Fitting an antibody to an HMA domain

How do you grip a surface that is part grease and part charge? Nonpolar side chains gain from being covered, while charged ones pay for the water they lose. Our site, on an HMA domain-containing protein from Pseudomonadota, mixes both kinds across its helices and loops.

The target sequence is: MAIFRINDMKCGACAPRIQRSILAIDDEAKIGVNARDKTVQVSGDLSDTDYMLAIQAAGYTPELLALAEAEQANAEKPQTKCCDSTSVKTSCCG

We start from this antibody Fv: VH: QVQLVQSGAEVKKPGSSVKVSCKASGGAFNKYLFHWVRQAPGQGLEWMGGISPREGTTDYNQRFKGRVTITADESTSTAYMELSSLRSEDTAVYYCARGSILLGGAVLIDYWGQGTLVTVSS VL: DIVMTQTPLSLSVTPGQPASISCRSSQSLLHSNGNNLLHWYLQKPGQSPQLLIYFASKRASGVPDRFSGSGSGTDFTLKISRVEAEDVGVYYCMQTIQLPFTFGQGTKLEIK

Predicted structure:
């Protein structure tokens, strides 16, 4: 499992492009996007470097988080966002 | 860790064929591309072709005029390159390399095998 | 085929001094995803090529920050801010925008 901070993700609407890019390299990946914290969590069969490459190919600048940084980020913002919400359709940042 | 381990050096006669193997470890074999690149003594790098094991598709450099066949065996995580109708100018080090297919069909080659010297002489 | 032209073909550098290598392509390497599909490899003496820079400017894992890449479209540059003895070898640029994938001729870096 890898957690990336993506500071250039402007809103949760960027999530579909990032998700499509990760699924292009690993169609079995499990992806969680937290738009407020600007984090993406990926679980799958590939390396952290592979998932970083996929996020970069989508046009973003990821930073791989250490476990302590990831726990702090999650503790500050535990809630669902428009990217994984069922209540409102939103467009991605591109 | 990603490792690409190639079969050993070979000496061949003109007109024969050679088949070089490349065993991959440290990842999901069918989720990557595998490419072959050769380097004649004292020369630069020349891309020969590649395979997507997941999609079962191959691409070849037309310079080789159908003499190259690239295959993959998912059960052994091994890619193969066979070069037929060998000539003395085919004497080279043959590298396998691993790559990723990315969004929009972009390709990156990131890891290389140790190389296999193939010498073609009478 | 896309022709990749490197200059210079040979470079002799005093340790601790900068080095710069140019790569020019006959066609644009800018992909519709916004990335330039231009990569730099180093082949140290007796070794396989190793990835240094991908997408024109991104350092591969484990590559020291004295290596940097820049450029877009058809003109690209690899810079080494302070050359060290371990940097000797042949540097290749490579395009992956279209088949067949092609390499520059290589630039041999030596310490003088």
């Amino acid at each position: 499992m890898a957690i990336f901070r993506i500071n250039d993700m402007k809103c949760g609407a960027c999530a579909p492009r990032i998700q499509r890019s990760i699924l292009a390299i690993d169609d079995e990946a499990k992806i969680g996007v937290n738009a407020r914290d600007k984090t993406v969590q990926v679980s799958g069969d590939l390396s952290d470097t592979d998932y970083m490459l996929a996020i970069q190919a989508a046009g973003y600048t990821p930073e791989l988080l250490a476990l302590a940084e990831a726990e702090q980020a999650n503790a500050e913002k535990p809630q669902t966002k428009c990217c994984d919400s069922t209540s409102v359709k939103t467009s991605c940042c591109g | 860790q990603v490792q690409l381990v190639q079969s050993g050096a070979e000496v061949k006669k003109p007109g024969s064929s050679v088949k070089v193997s490349c065993k991959a470890s440290g990842g999901a074999f069918n989720k990557y591309l595998f490419h072959w690149v050769r380097q004649a003594p004292g020369q630069g790098l020349e891309w020969m072709g590649g395979i997507s094991p997941r999609e079962g598709t191959t691409d070849y450099n037309q310079r080789f005029k159908g003499r190259v066949t690239i295959t993959a065996d998912e059960s052994t995580s091994t890619a193969y390159m066979e070069l037929s109708s060998l000539r003395s100018e085919d004497t080279a080090v043959y590298y396998c390399a691993r790559g990723s297919i990315l969004l929009g069909g972009a390709v990156l080659i990131d890891y290389w095998g140790q190389g296999t010297l193939v010498t073609v002489s009478s | 085929d896309i022709v990749m032209t490197q200059t210079p073909l040979s470079l002799s550098v005093t340790p601790g001094q900068p080095a710069s290598i140019s790569c020019r392509s006959s066609q644009s390497l800018l992909h519709s995803n916004g990335n330039n599909l231009l990569h730099w490899y180093l082949q140290k003496p007796g070794q396989s090529p190793q990835l240094l820079i991908y997408f024109a400017s991104k350092r591969a894992s484990g590559v020291p920050d004295r290596f940097s890449g820049s450029g877009s479209g058809t003109d690209f540059t690899l810079k080494i801010s302070r050359v060290e003895a371990e940097d000797v070898g042949v540097y290749y640029c490579m395009q992956t925008i279209q088949l067949p994938f092609t390499f520059g001729q290589g630039t041999k870096l030596e310490i003088k």

Every structure and outcome here is a computed prediction, with no experiment behind it. Antibody residues carry H: for the heavy chain or L: for the light, and target residues have no prefix. Numbering runs sequentially along each chain. Each candidate is built on, and compared with, the best design so far, which I call the incumbent.

We begin in CDR-H1 with H:Lys31Arg. My read of the prediction is a probable loss in affinity. The lysine lies against Asp26 and Leu46 and forms salt bridges to Asp26, Glu28 and Asp45. Arginine keeps the charge but has no reliable modelled position. I infer that this acidic cluster suits a compact ammonium tip better than a broad, flat guanidinium.

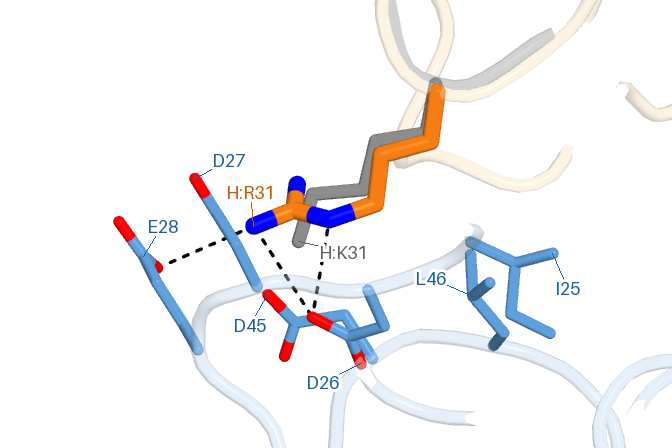
H:Lys31Arg, with the old side chain in gray, the new one in orange, and target residues including Asp26, Glu28 and Asp45 in blue. Throughout, dashed lines are the polar contacts of just the one model drawn; the description keeps to bonds found in a majority of the models.

Next door, what H:Tyr32Asp produces is much weaker predicted binding. The tyrosine rests on Leu46 and Asp50 and hydrogen-bonds to the latter. Where the aspartate ends up is uncertain, but a carboxylate facing Asp50 would plausibly be repelled.

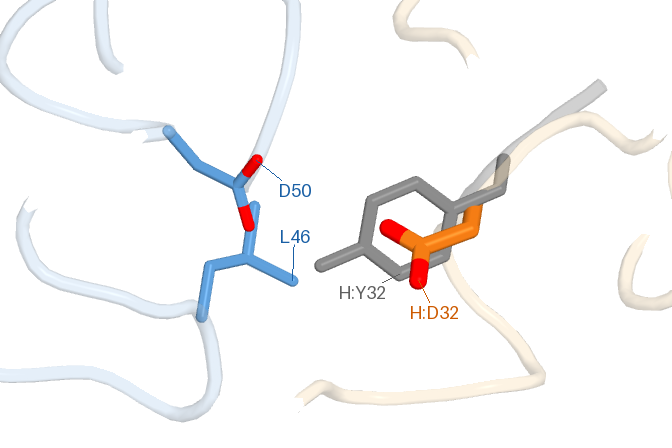
H:Tyr32Asp beside the target's Leu46 and Asp50.

The candidate bearing H:Arg54His + L:Lys58Asn is expected to engage the target less tightly than the incumbent does. The arginine, in CDR-H2, hydrogen-bonds to the backbone of Ala24, and the lysine, in CDR-L2, leans on Gln56. Both replacements are shorter and largely neutral, so reach or charge may matter. Neither is placed with confidence, and I cannot divide the blame.

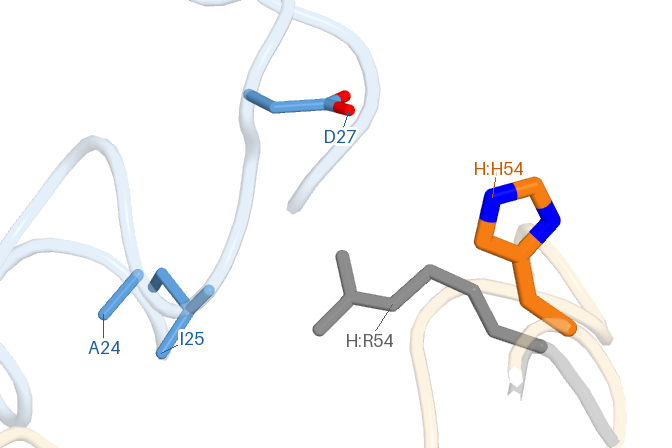
H:Arg54His near Ala24, Ile25 and Asp27.

Given H:Tyr32Val + H:Ile101Leu, modelled binding drops. Valine lacks the ring and hydroxyl with which tyrosine meets Leu46 and Asp50, while the isoleucine, in CDR-H3, only grazes Ala24 and Ile25. The new geometry is unresolved, and either swap could contribute.

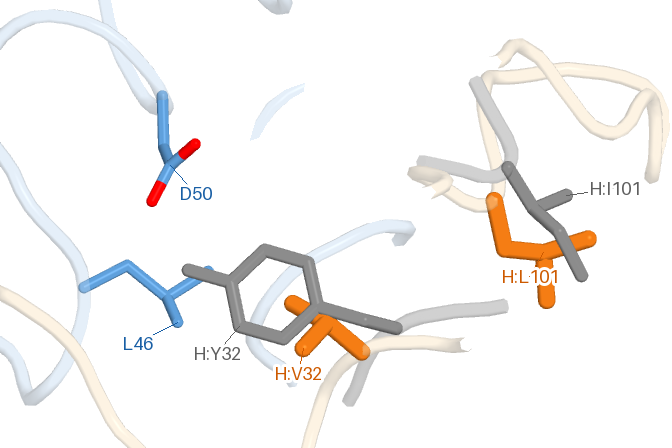
H:Tyr32Val + H:Ile101Leu, shown with Leu46 and Asp50.

The computed call for H:Arg98Tyr + H:Leu108Phe, both in CDR-H3, is a large loss. In the incumbent, the arginine makes a salt bridge with Asp50 and the leucine sits against Leu53. The pair removes a positive charge and introduces two rigid rings. Lost attraction and crowding are both possible, though we have no trustworthy pose to check.

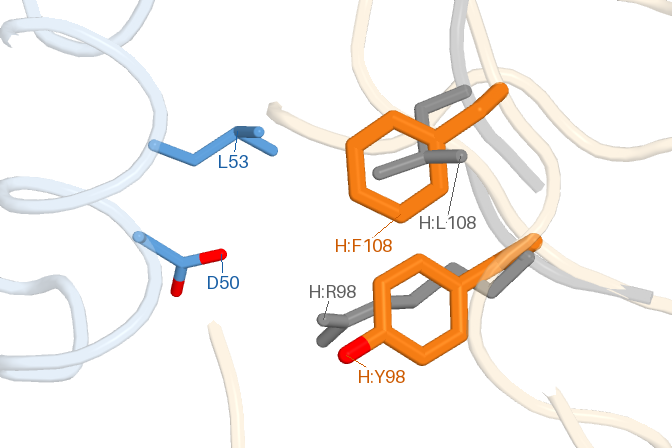
H:Arg98Tyr + H:Leu108Phe laid onto the incumbent's pose, near Asp50 and Leu53.

With the incumbent as the baseline, H:Arg98Gly alone sharply lowers predicted affinity. The model offers no firm arrangement, but glycine has no side chain with which to reach Asp50. Both candidates lacking this arginine fare badly, which points to the salt bridge, although glycine may also loosen the base of the loop.

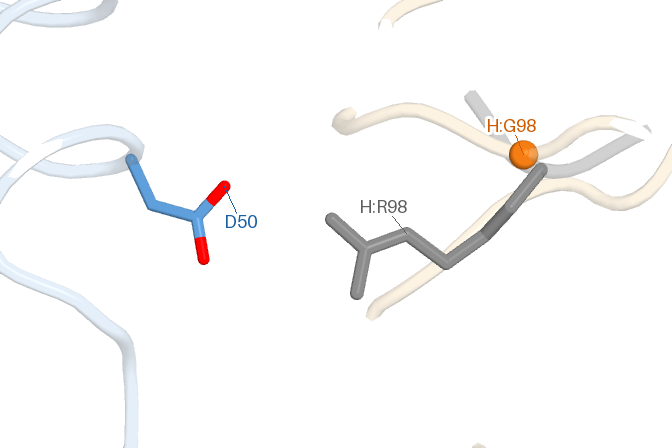
H:Arg98Gly and the target's Asp50.

For H:Ile101Thr, I read the prediction as probably no real difference. Threonine brushes Ala24 and Ile25 just as isoleucine does. With so little contact, a smaller, more polar side chain apparently costs little. We keep the isoleucine.

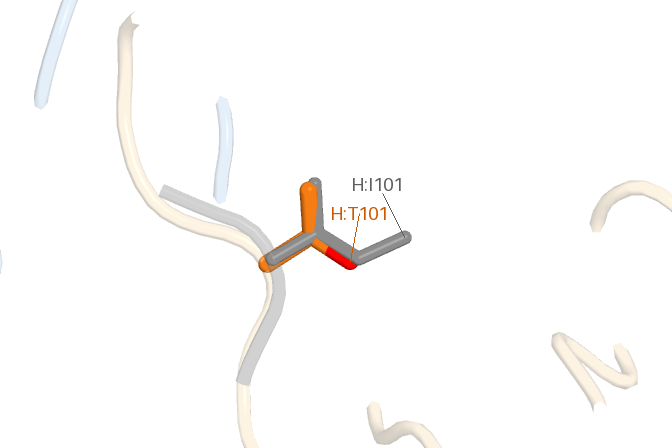
H:Ile101Thr, with no target residue close enough to draw.

Over in CDR-L1, L:Asn33Asp + L:Asn35Asp produces far weaker binding in the model. L:Asn33 lightly touches Arg17 and Ala57, and L:Asn35 does the same with Gln56 and Ala57. Such faint contacts don't explain the size of the loss, and the aspartates cannot be located reliably. Perhaps two extra negative charges are unwelcome at a site with so many acids.

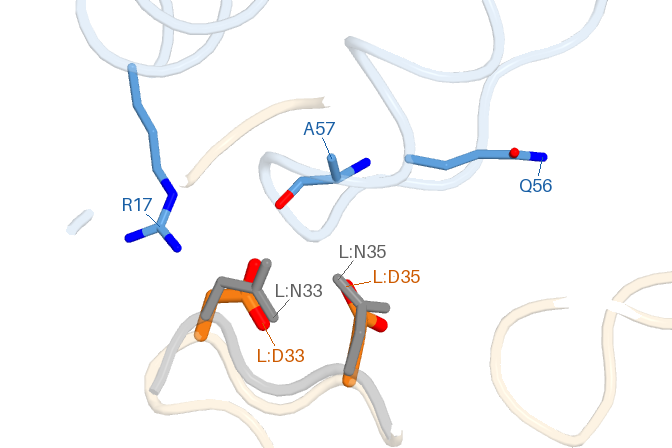
L:Asn33Asp + L:Asn35Asp superimposed on the incumbent's pose, with Arg17, Gln56 and Ala57.

The antibody bearing H:Lys31His is predicted to hold the target far less tightly than the incumbent does. Histidine is shorter than lysine and mostly uncharged at neutral pH. Its placement is uncertain, but it seems poorly equipped to replace the bridges to Asp26, Glu28 and Asp45.

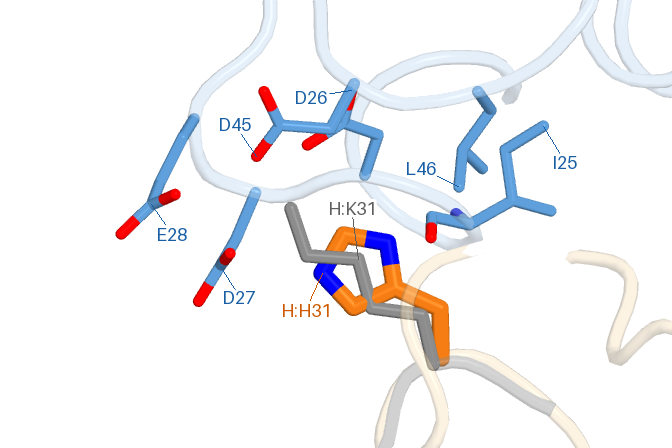
H:Lys31His overlaid on the incumbent's pose, near Asp26, Glu28 and Asp45.

With H:Lys31Trp, computed binding drops steeply. A bulky neutral ring replaces the cation that pairs with those same acids, and no dependable pose emerges. Taken together, the swaps here suggest that charge matters most, since arginine loses least, and that shape matters too, since it still loses. The starting design remains our incumbent.

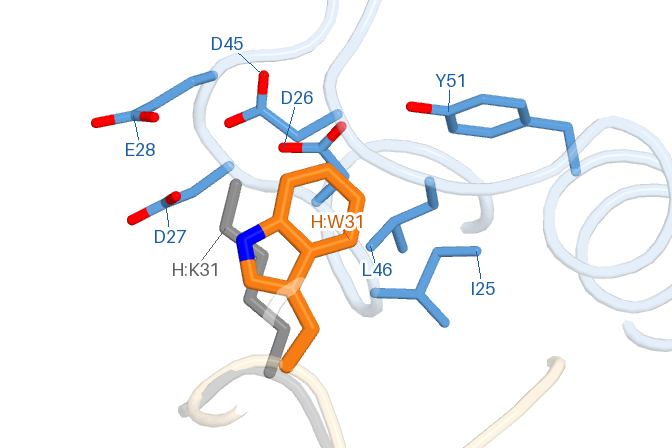
H:Lys31Trp laid onto the incumbent's pose, with Asp26, Glu28, Asp45, Leu46 and Tyr51.

The call for H:Ser100Leu + H:Asp110Asn, in CDR-H3, is a large predicted gain. Serine only skims Asp50 and Leu53, whereas leucine settles against Ile25 and Asp50. Meanwhile, H:Asp110 holds a negative charge close to Asp50, and asparagine offers a similar shape without that charge, making light contact with Asp50 and Leu53. Elsewhere, H:Ala28 picks up Asp45 and L:Phe55 loses Leu53. Better filling and relief of repulsion are both plausible, and neither swap can claim the credit alone. Both go forward in the new incumbent.

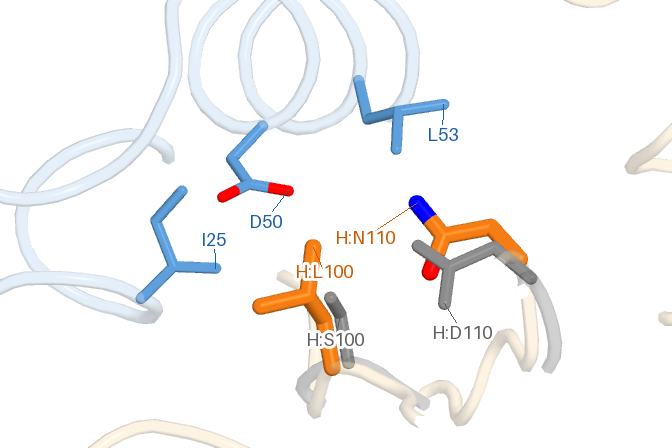
H:Ser100Leu + H:Asp110Asn with Ile25, Asp50 and Leu53.

Against that new baseline, H:Leu102Ile lowers modelled affinity. This CDR-H3 leucine rests on Ala57, while isoleucine makes only glancing contact with Ala24, Ile25 and Ala57. The two are isomers, so the likely issue is shape: branching nearer the backbone seems to spoil the fit against the helix.

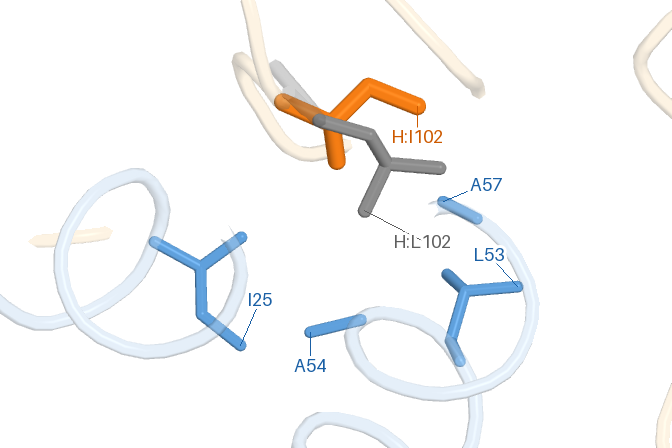
H:Leu102Ile among Ile25, Leu53, Ala54 and Ala57.

One residue along, the candidate bearing H:Leu103Tyr is expected to bind about as tightly as the incumbent. Leucine lies across Arg17, Arg20 and Ser21. Tyrosine keeps Arg17 and Ser21 and exchanges Arg20 for Ala57. That looks like an even trade in a spot with room for a ring, and the leucine stays.

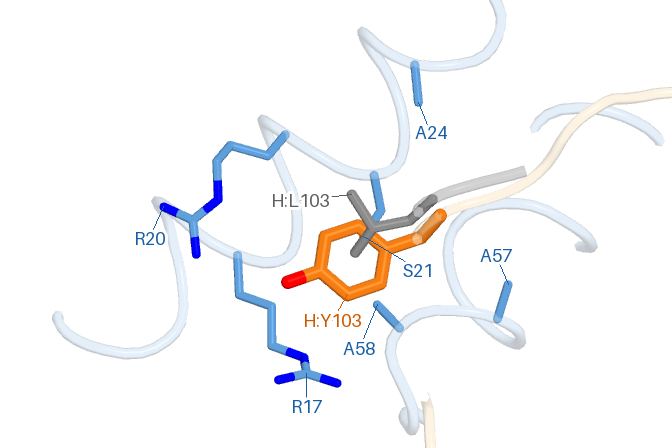
H:Leu103Tyr with Arg17, Arg20, Ser21 and Ala57.

Given H:Tyr32Val by itself, predicted binding stays about level. Valine gives up the hydrogen bond to Asp50 and scarcely reaches Leu46. However, H:Asn110 now hydrogen-bonds to Asp50, H:Leu103 gains Ala24, and H:Lys31 shifts its packing from Leu46 to Asp45, all of which may compensate. The earlier valine candidate had a different background, so this doesn't tell us which swap hurt there. We keep the tyrosine.

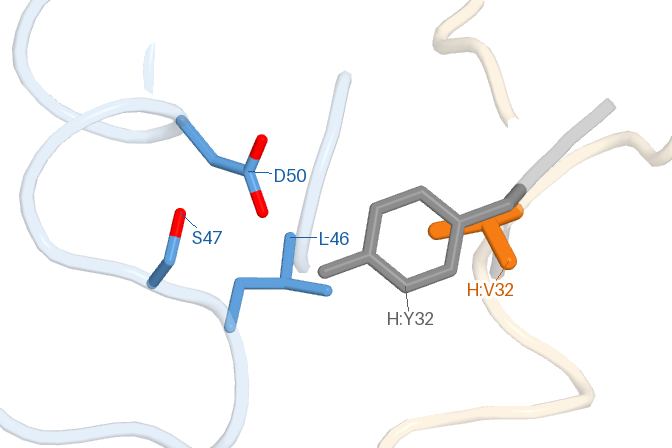
H:Tyr32Val near Leu46, Ser47 and Asp50.

My read on H:Ile101Arg is a probable gain in computed affinity. Arginine, like isoleucine, hardly touches Ala24 and Ile25, so its own contacts don't explain the result. Its neighbour H:Leu102 does gain contact with Ala54, and an added positive charge might attract the target's acids from a distance, which would fit neutral threonine making no difference. This candidate becomes the incumbent.

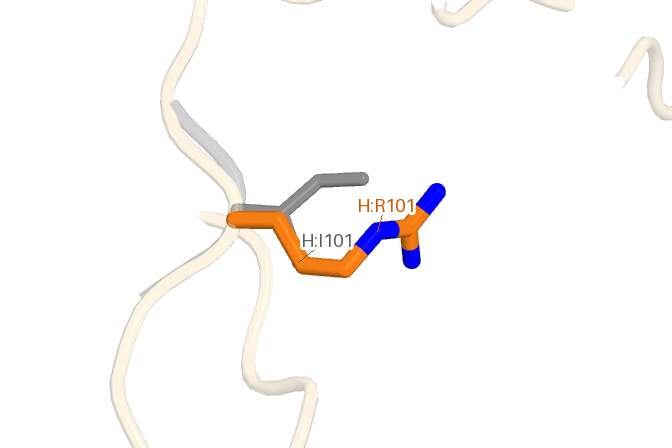
H:Ile101Arg, with no target residue near enough to appear.

What H:Leu100Asp produces is far weaker predicted binding. In the incumbent, this leucine covers Ile25, Asp50 and Leu53. Aspartate keeps only Asp50, setting acid against acid, and the salt bridge from H:Arg98 disappears. H:Ala28 also loses Asp45, H:Leu102 trades Ala54 for Leu53, and L:Asn35 gains a hydrogen bond to the backbone of Gln56. Repulsion and lost nonpolar contact presumably outweigh those additions.

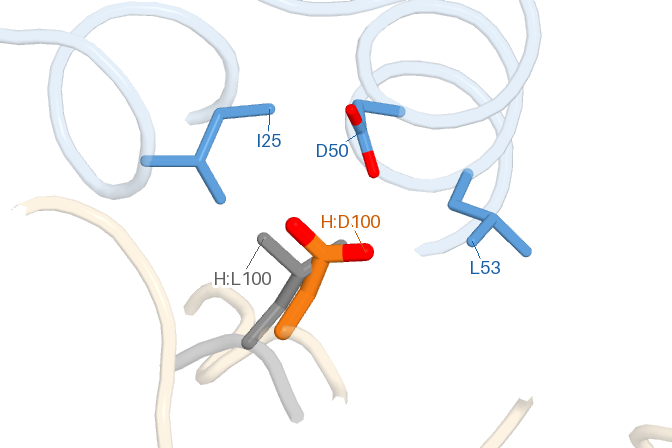
H:Leu100Asp with Ile25, Asp50 and Leu53.

The model's binding call for H:Arg54Lys is essentially no change. In the current incumbent, the arginine forms a salt bridge with Asp27, and lysine makes the same bridge. Either cation appears to serve, and we retain the arginine.

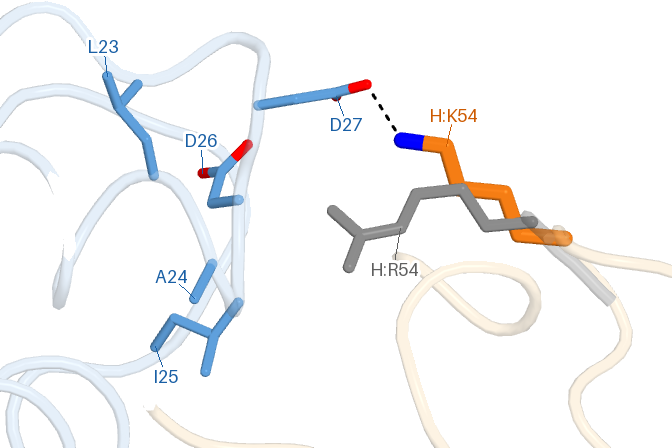
H:Arg54Lys beside the target stretch from Leu23 to Asp27.

The best design overall therefore carries H:Ser100Leu + H:Ile101Arg + H:Asp110Asn. It is predicted to bind far better than the starting antibody, and its interface is modelled with confidence.

Its sequence is: VH: QVQLVQSGAEVKKPGSSVKVSCKASGGAFNKYLFHWVRQAPGQGLEWMGGISPREGTTDYNQRFKGRVTITADESTSTAYMELSSLRSEDTAVYYCARGLRLLGGAVLINYWGQGTLVTVSS VL: DIVMTQTPLSLSVTPGQPASISCRSSQSLLHSNGNNLLHWYLQKPGQSPQLLIYFASKRASGVPDRFSGSGSGTDFTLKISRVEAEDVGVYYCMQTIQLPFTFGQGTKLEIK

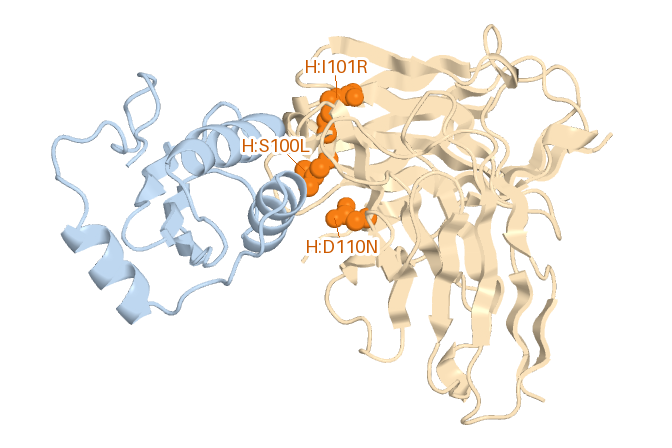
The whole final complex, with the target in pale blue, the antibody in pale orange, and side chains that differ from the start as orange spheres.

So what does this target want? The predictions favor positive charge facing its acids. That means lysine specifically at H:31, for Asp26, Glu28 and Asp45, and arginine at H:98, for Asp50. Either cation suits H:54, opposite Asp27. Arginine is also favored at H:101, though it makes little direct contact.

Around Asp50, they favor leucine at H:100 together with neutral asparagine at H:110. In that setting, H:32 accepts valine as well as tyrosine. Along the helices, the modelled interface relies on nonpolar and aromatic side chains: H:Leu102 on Ala54 and Ala57, H:Leu108 and L:Tyr54 on Leu53, and L:Phe55 on Ala57. Leucine is preferred to isoleucine at H:102, while H:103 takes leucine or tyrosine.

Above all, the predictions argue against removing the charge at H:31 or H:98, and against adding aspartate at H:32, at H:100, or at L:33 and L:35 together. They favor a binder that covers the nonpolar patches, pairs with the acids, and keeps its own carboxylates away from Asp50.